# Mutations in a minibinder against a Marinobacter 3'-5' exonuclease

The target was a 3'-5' exonuclease from Marinobacter sp.

Target sequence: MNQNQFYAVRQARAWLELQPVYLDTETTSFSSSGQIINLALIDSDGQALINTLIRPTIPIPEKATAIHGIRNDDIVDAPAFSEVLINLAMLTENRIIIVYNAAFDWRMLRQSAGAHQLKSSHIKTDMVCAMRLYTQFFGEKTTLTKAAQQLGLDLPTTLHRAAADAALCREVVMAMAATPLPGEEGQ

Starting binder sequence: SLKEEFRALGDSGVRNVLREILGIDPDEYRRENGGLSPDQLMEAAFEIFSQNFDPLQMKVAIEEIRDQ

In silico complex, binder last:
Amino acid sequence: MNQNQFYAVRQARAWLELQPVYLDTETTSFSSSGQIINLALIDSDGQALINTLIRPTIPIPEKATAIHGIRNDDIVDAPAFSEVLINLAMLTENRIIIVYNAAFDWRMLRQSAGAHQLKSSHIKTDMVCAMRLYTQFFGEKTTLTKAAQQLGLDLPTTLHRAAADAALCREVVMAMAATPLPGEEGQ
Amino acid sequence: SLKEEFRALGDSGVRNVLREILGIDPDEYRRENGGLSPDQLMEAAFEIFSQNFDPLQMKVAIEEIRDQ
């Protein structure tokens, strides 16, 4: 075990001790015009605190539906982003938020707030990046799905849905934390 | 291949993927990395792109930029 892997195992354990929550989103696109249409917040025990569709201000392109399976008919009665953001802020108070690619989801949260004419000050900035930590653990940067495969974890039946992906991120962090450190093997 | 489709976007399309999809200022990135040629920027951008997105996501993003 090299120093980077040793650090990553200890950091993953430190995150788990703080009873973290796990966030993931799905969007209308990956570009600067993208809006969040699915958001999940998974508790430390794996239960969903938030698992919701979100009504965007623009139609969902067919290309986005090809990734996540979310169609325009699915979001007609979905809550507005402002309602979900209020719940997110309340449920993440004093919690570390683990995101597989924190920079991406942070950018999407800000873009969605702007598109809905909301202040970005309601968006929590204490996100930590599991992809960055996994890079130290494994030695190269990779996607959530590939990280799960490299760890031998079961993939969900439906990839690219926020709850499934947030739950998978939780499993990746737990697998890193469960890796024995030198001197622990055989206990 | 996805790399060939990415290259086919041209320099402007590669720069748009960096800016629009990856949130990276392409001019700043080139400056910080020794003044990359268009081909060198394409190679670096594809590496970053494939580290952040799976093949289906990459295909969709490429098509989005192409249709702009």

Every structure and binding outcome here was predicted by computer, and none was measured.

1. The first variant was Gly23→Pro, in a binder loop where glycine only grazed the target's Arg107. It was predicted to bind about as well as the starting design, which remained the running best. Proline rested against Arg107, while the binder's Phe53 lost touch with the target's Phe104. The loop apparently tolerated a rigid residue without profiting from it.

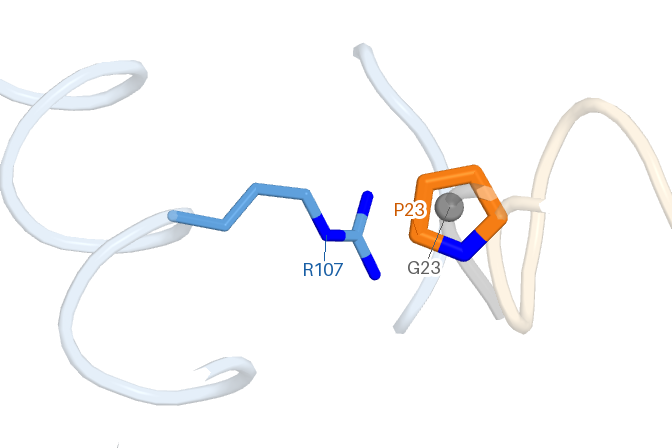
Gly23→Pro beside the target's Arg107, with the old side chain in gray, the new one in orange and target residues in blue. Here and below, any dashes link polar atoms that lie close in one sampled model; the text counts only contacts that most of the models share.

2. Asn52→Gln lengthened a residue in the binder's fourth helix that hydrogen-bonded to the target's Asn101. This variant was predicted to bind better and became the running best. Glutamine kept the bond and also reached the target's Met131, although the binder's Glu20 lost hydrogen bonds to the backbone of the target's Ser32. The extra methylene probably let one side chain serve both a polar and a nonpolar partner.

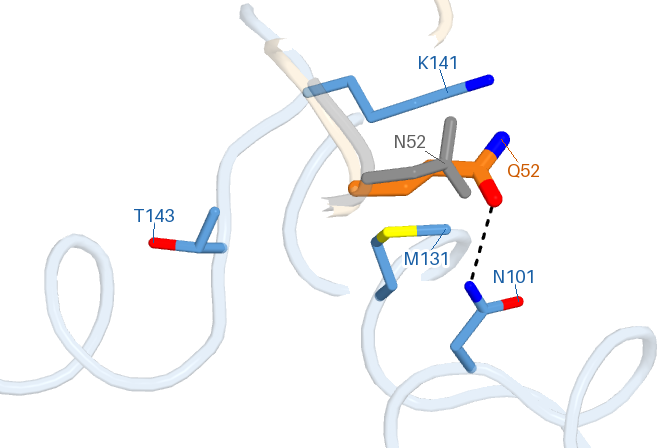
Asn52→Gln with the target's Asn101, Met131, Lys141 and Thr143.

3. Glu20→Arg reversed a charge in the second helix, where glutamate lay against the target's Ser31. Predicted binding was far worse, and the mutation was dropped. Arginine no longer leaned on Ser31 and made only main-chain hydrogen bonds, to the target's Ser32 and Arg107. A long, positive side chain may have been a poor match for this serine loop, especially with Arg107 nearby.

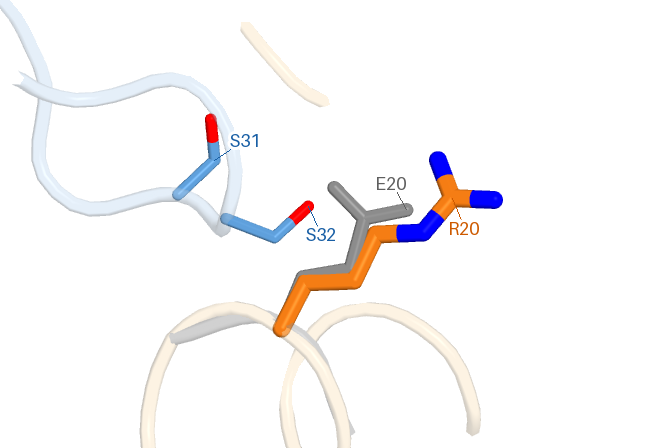
Glu20→Arg with the target's Ser31 and Ser32.

4. Next came Gln51→Asp, in the fourth helix. The glutamine rested on the target's Lys141 and shared a backbone hydrogen bond with its Thr143. The variant was predicted to bind worse and was set aside. Aspartate still touched Lys141 but formed no salt bridge, and the bond to Thr143 disappeared. Placing an acid beside a lysine did not pay, perhaps because the shorter residue disturbed the backbone pairing.

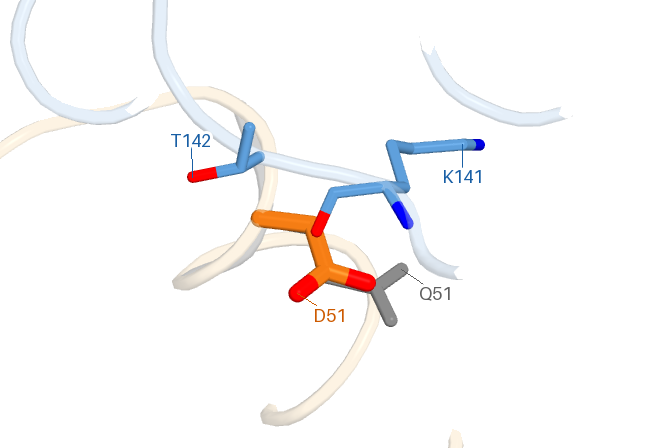
Gln51→Asp with the target's Lys141 and Thr142.

5. Phe53→Asp replaced a loop residue whose ring lay against the target's Phe30 and Phe104. The result was predicted to bind far worse, so phenylalanine stayed. No reliable bound arrangement emerged, leaving no new contacts to examine. Most likely a small, charged group could not stand in for a hydrophobic ring on this aromatic surface.

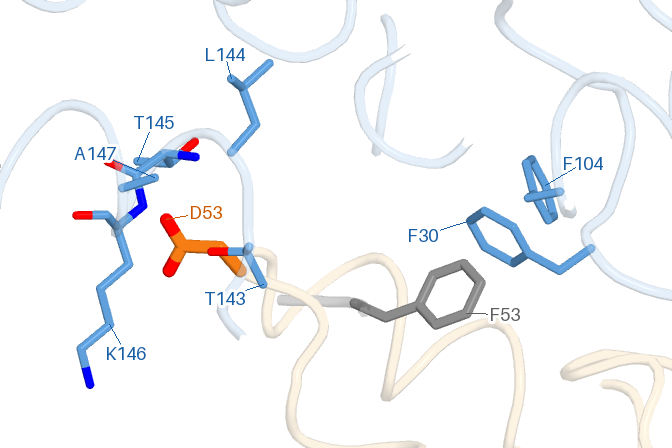
Phe53→Asp, overlaid on the earlier design's pose, with the target's Phe30, Phe104 and Thr143 to Ala147.

6. In the fifth helix, Glu64→Arg changed a residue that hydrogen-bonded to the target's Ser29 and Ser31. The running best stood, as this variant was predicted to bind far worse and could not be placed on the target with confidence. A carboxylate accepts hydrogen bonds, whereas arginine's bulkier tip donates them, so the serine loop plausibly needed an acceptor here.

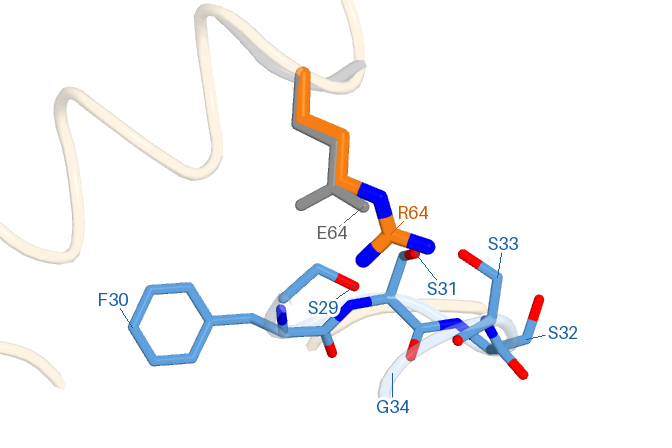
Glu64→Arg, overlaid on the earlier design's pose, with the target's loop from Ser29 to Gly34.

7. The next variant combined Leu22→His + Gln57→Asn. Leu22, in the second helix, just brushed the target's Arg107. Gln57, in the fifth, sat against the target's Phe30, Ile67 and His160, and hydrogen-bonded to that histidine. The pair was predicted to bind far worse, gave no dependable complex, and was discarded. Shortening such a well-connected glutamine could have pulled its amide out of reach, but the polar histidine at position 22 might equally have done harm.

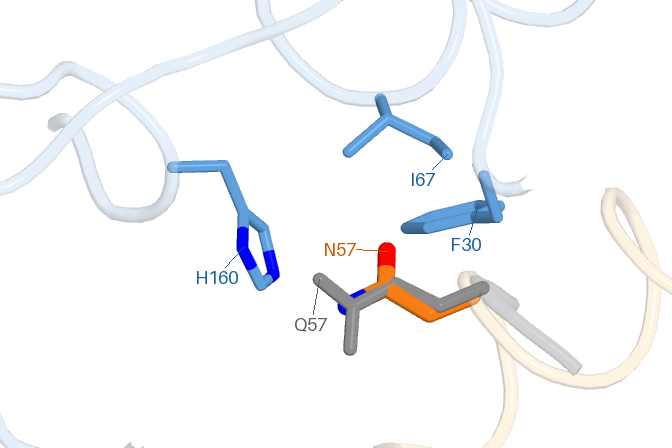
Gln57→Asn with the target's Phe30, Ile67 and His160.

8. Leu56→Ile swapped isomers in the fifth helix, where leucine nestled against the target's Ile67. Predicted binding worsened, and leucine was retained. Isoleucine hardly reached Ile67. Because it branches closer to the backbone, it probably put its bulk in the wrong place, despite being similarly hydrophobic.

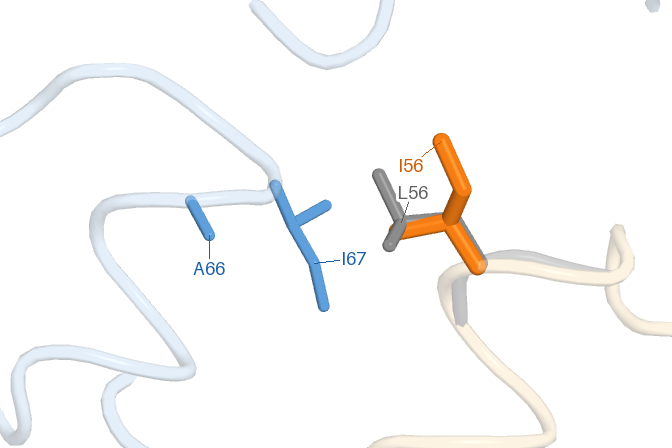
Leu56→Ile with the target's Ala66 and Ile67.

9. Ile21→Leu made the opposite swap in the second helix. Isoleucine touched the target's Phe30, and its backbone hydrogen-bonded to the target's Arg107. This variant was predicted to bind far worse and was not kept. Leucine held on to Phe30 but lost the Arg107 bond. Elsewhere, the binder's Val60 and Ala61 met Phe30, and its Glu64 traded a hydrogen bond to the target's Ser29 for simple packing. The binder's Glu20 and Phe53 left the target's Ser31 and Phe104, respectively. Isoleucine's shape may have been what positioned the backbone for Arg107.

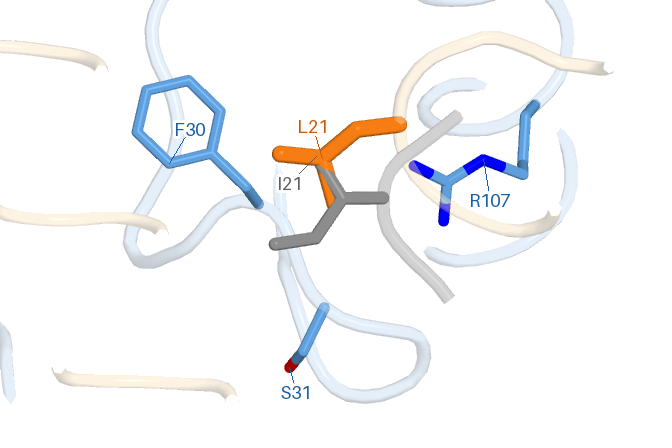
Ile21→Leu with the target's Phe30, Ser31 and Arg107.

10. Phe49→Leu altered a fourth-helix residue with no lasting contact with the target. It was predicted to bind better, giving a new running best. Leucine made no steady contact either, but the binder's Val60 and Glu64 settled against the target's Phe30. Glu64 again exchanged its Ser29 hydrogen bond for packing, and Glu20 and Phe53 again left Ser31 and Phe104. Since much the same shifts accompanied Ile21→Leu, they did not explain the gain. Altered packing within the binder was one possibility.

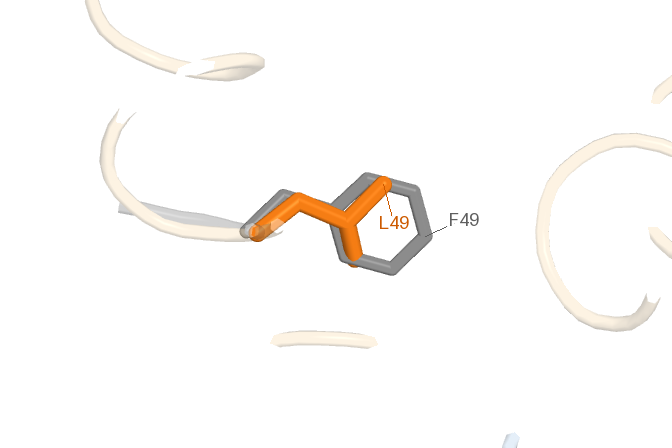
Phe49→Leu, with no target residue near enough to be drawn.

11. Ala61→Met enlarged a fifth-helix residue that only skimmed the target's Phe30. The variant was predicted to bind worse, and alanine stayed. Methionine did pack against Phe30, and the binder's Glu20 and Phe53 regained their contacts with the target's Ser31 and Phe104. However, the binder's Ile21 came off Ser31, and its Glu64 lost both Phe30 and a hydrogen bond to the Ser31 backbone. The larger side chain seemed to win its contact by crowding its neighbors.

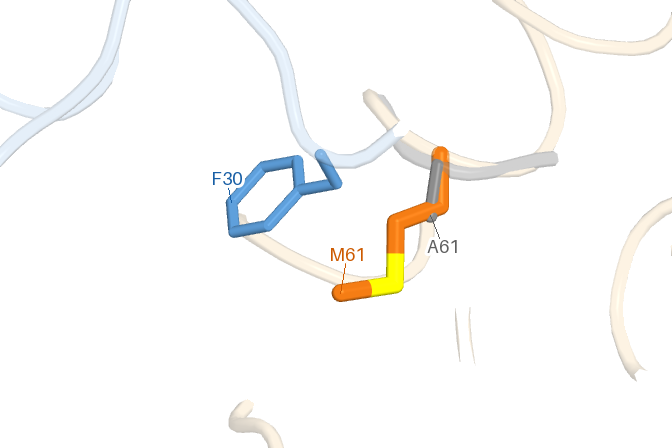
Ala61→Met with the target's Phe30.

12. Gln51→Glu + Ala61→Lys put charges at both of these positions. Gln51 had its contact with the target's Lys141 and its backbone bond to Thr143, while Ala61 lay at the edge of the target's Phe30. Predicted binding was far worse, with no trustworthy pose, and neither mutation was carried forward. Each echoed an earlier setback, an acid at 51 and a long side chain at 61, so either or both could have been responsible.

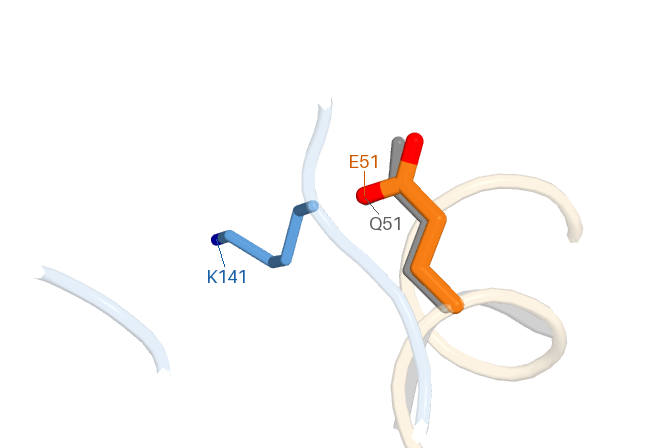
Gln51→Glu, overlaid on the earlier design's pose, with the target's Lys141.

13. Phe6→Leu + Leu22→Phe changed the first and second helices. Phe6 had no steady contact with the target, and Leu22 lightly touched the target's Arg107. Together they were predicted to bind better, and the variant became the running best. Leu6 stayed clear of the target and Phe22 still only brushed Arg107, but the binder's Glu20 regained a backbone hydrogen bond with the target's Ser32. Repacking within the binder may have seated the second helix better, though neither mutation could be credited alone.

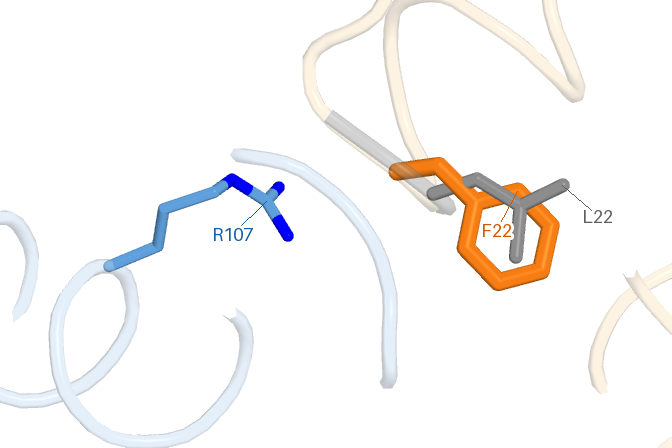
Leu22→Phe with the target's Arg107.

14. Gln51→Arg + Phe53→Tyr revisited the residue beside the target's Lys141 and Thr143, and the ring on its Phe30. This variant was predicted to bind worse and was left behind. Arginine kept glutamine's contacts, adding a salt bridge to the target's Glu140 and a hydrogen bond to the Lys141 backbone. Tyrosine stayed on Phe30, which the binder's Ala61 now also packed against. These richer contacts did not account for the decline. The cost of shedding water from either new polar group might have outweighed them.

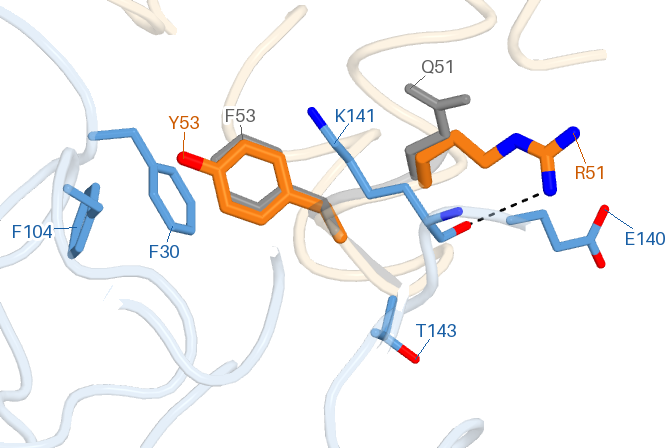
Gln51→Arg + Phe53→Tyr with the target's Phe30, Phe104, Glu140, Lys141 and Thr143.

15. Glu20→Leu removed a charge from the second helix. By this point, glutamate hydrogen-bonded to both the side chain and backbone of the target's Ser32, and through its own backbone to the target's Arg107. The variant was predicted to bind worse, leaving the running best unchanged. Only the backbone pairing with Ser32 survived. Like arginine before it, leucine lacked a side-chain acceptor, which was probably what this loop required.

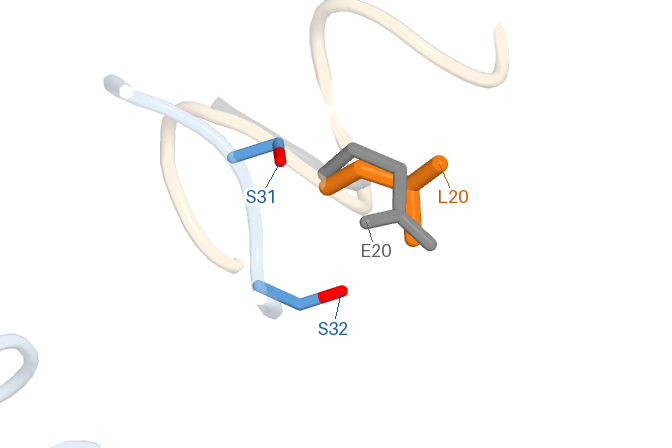
Glu20→Leu with the target's Ser31 and Ser32.

The best design overall carried Phe6→Leu + Leu22→Phe + Phe49→Leu + Asn52→Gln. It was predicted to bind far better than the starting design, with a confidently modelled interface.

Final binder sequence: SLKEELRALGDSGVRNVLREIFGIDPDEYRRENGGLSPDQLMEAAFEILSQQFDPLQMKVAIEEIRDQ

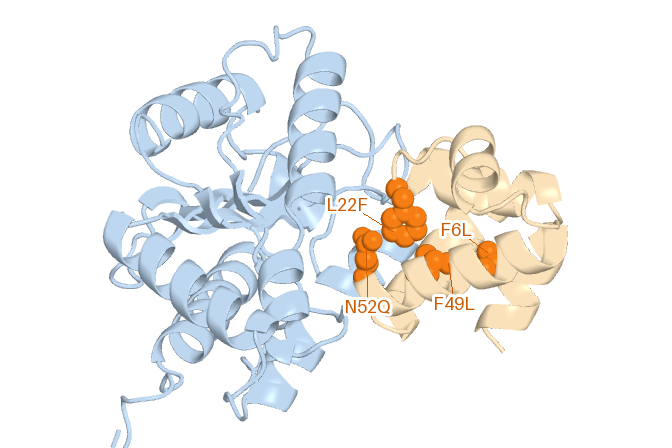
The whole final complex, with the target in pale blue, the binder in pale orange and side chains that differ from the start as orange spheres.

On this target, the predictions favored hydrophobic cover for Phe30 and Ile67, supplied by the binder's Ile21, Phe53, Leu56 and Val60, with a small Ala61 alongside. They favored the acceptors Glu20 and Glu64 facing the target's loop from Ser29 to Ser32. Glutamine suited binder position 51, by the target's Lys141 and Thr143, and position 52, between its Asn101 and Met131. The binder's Gln57 and Asp54 hydrogen-bonded to the target's His160, and its Glu63 and Asp67 paired with the target's Lys63, although none was tested alone. The predictions also rewarded hydrophobic swaps at binder positions with little or no target contact. They argued against arginine facing the serine loop, aspartate at 51 or 53, added bulk at 61, and treating leucine and isoleucine as interchangeable.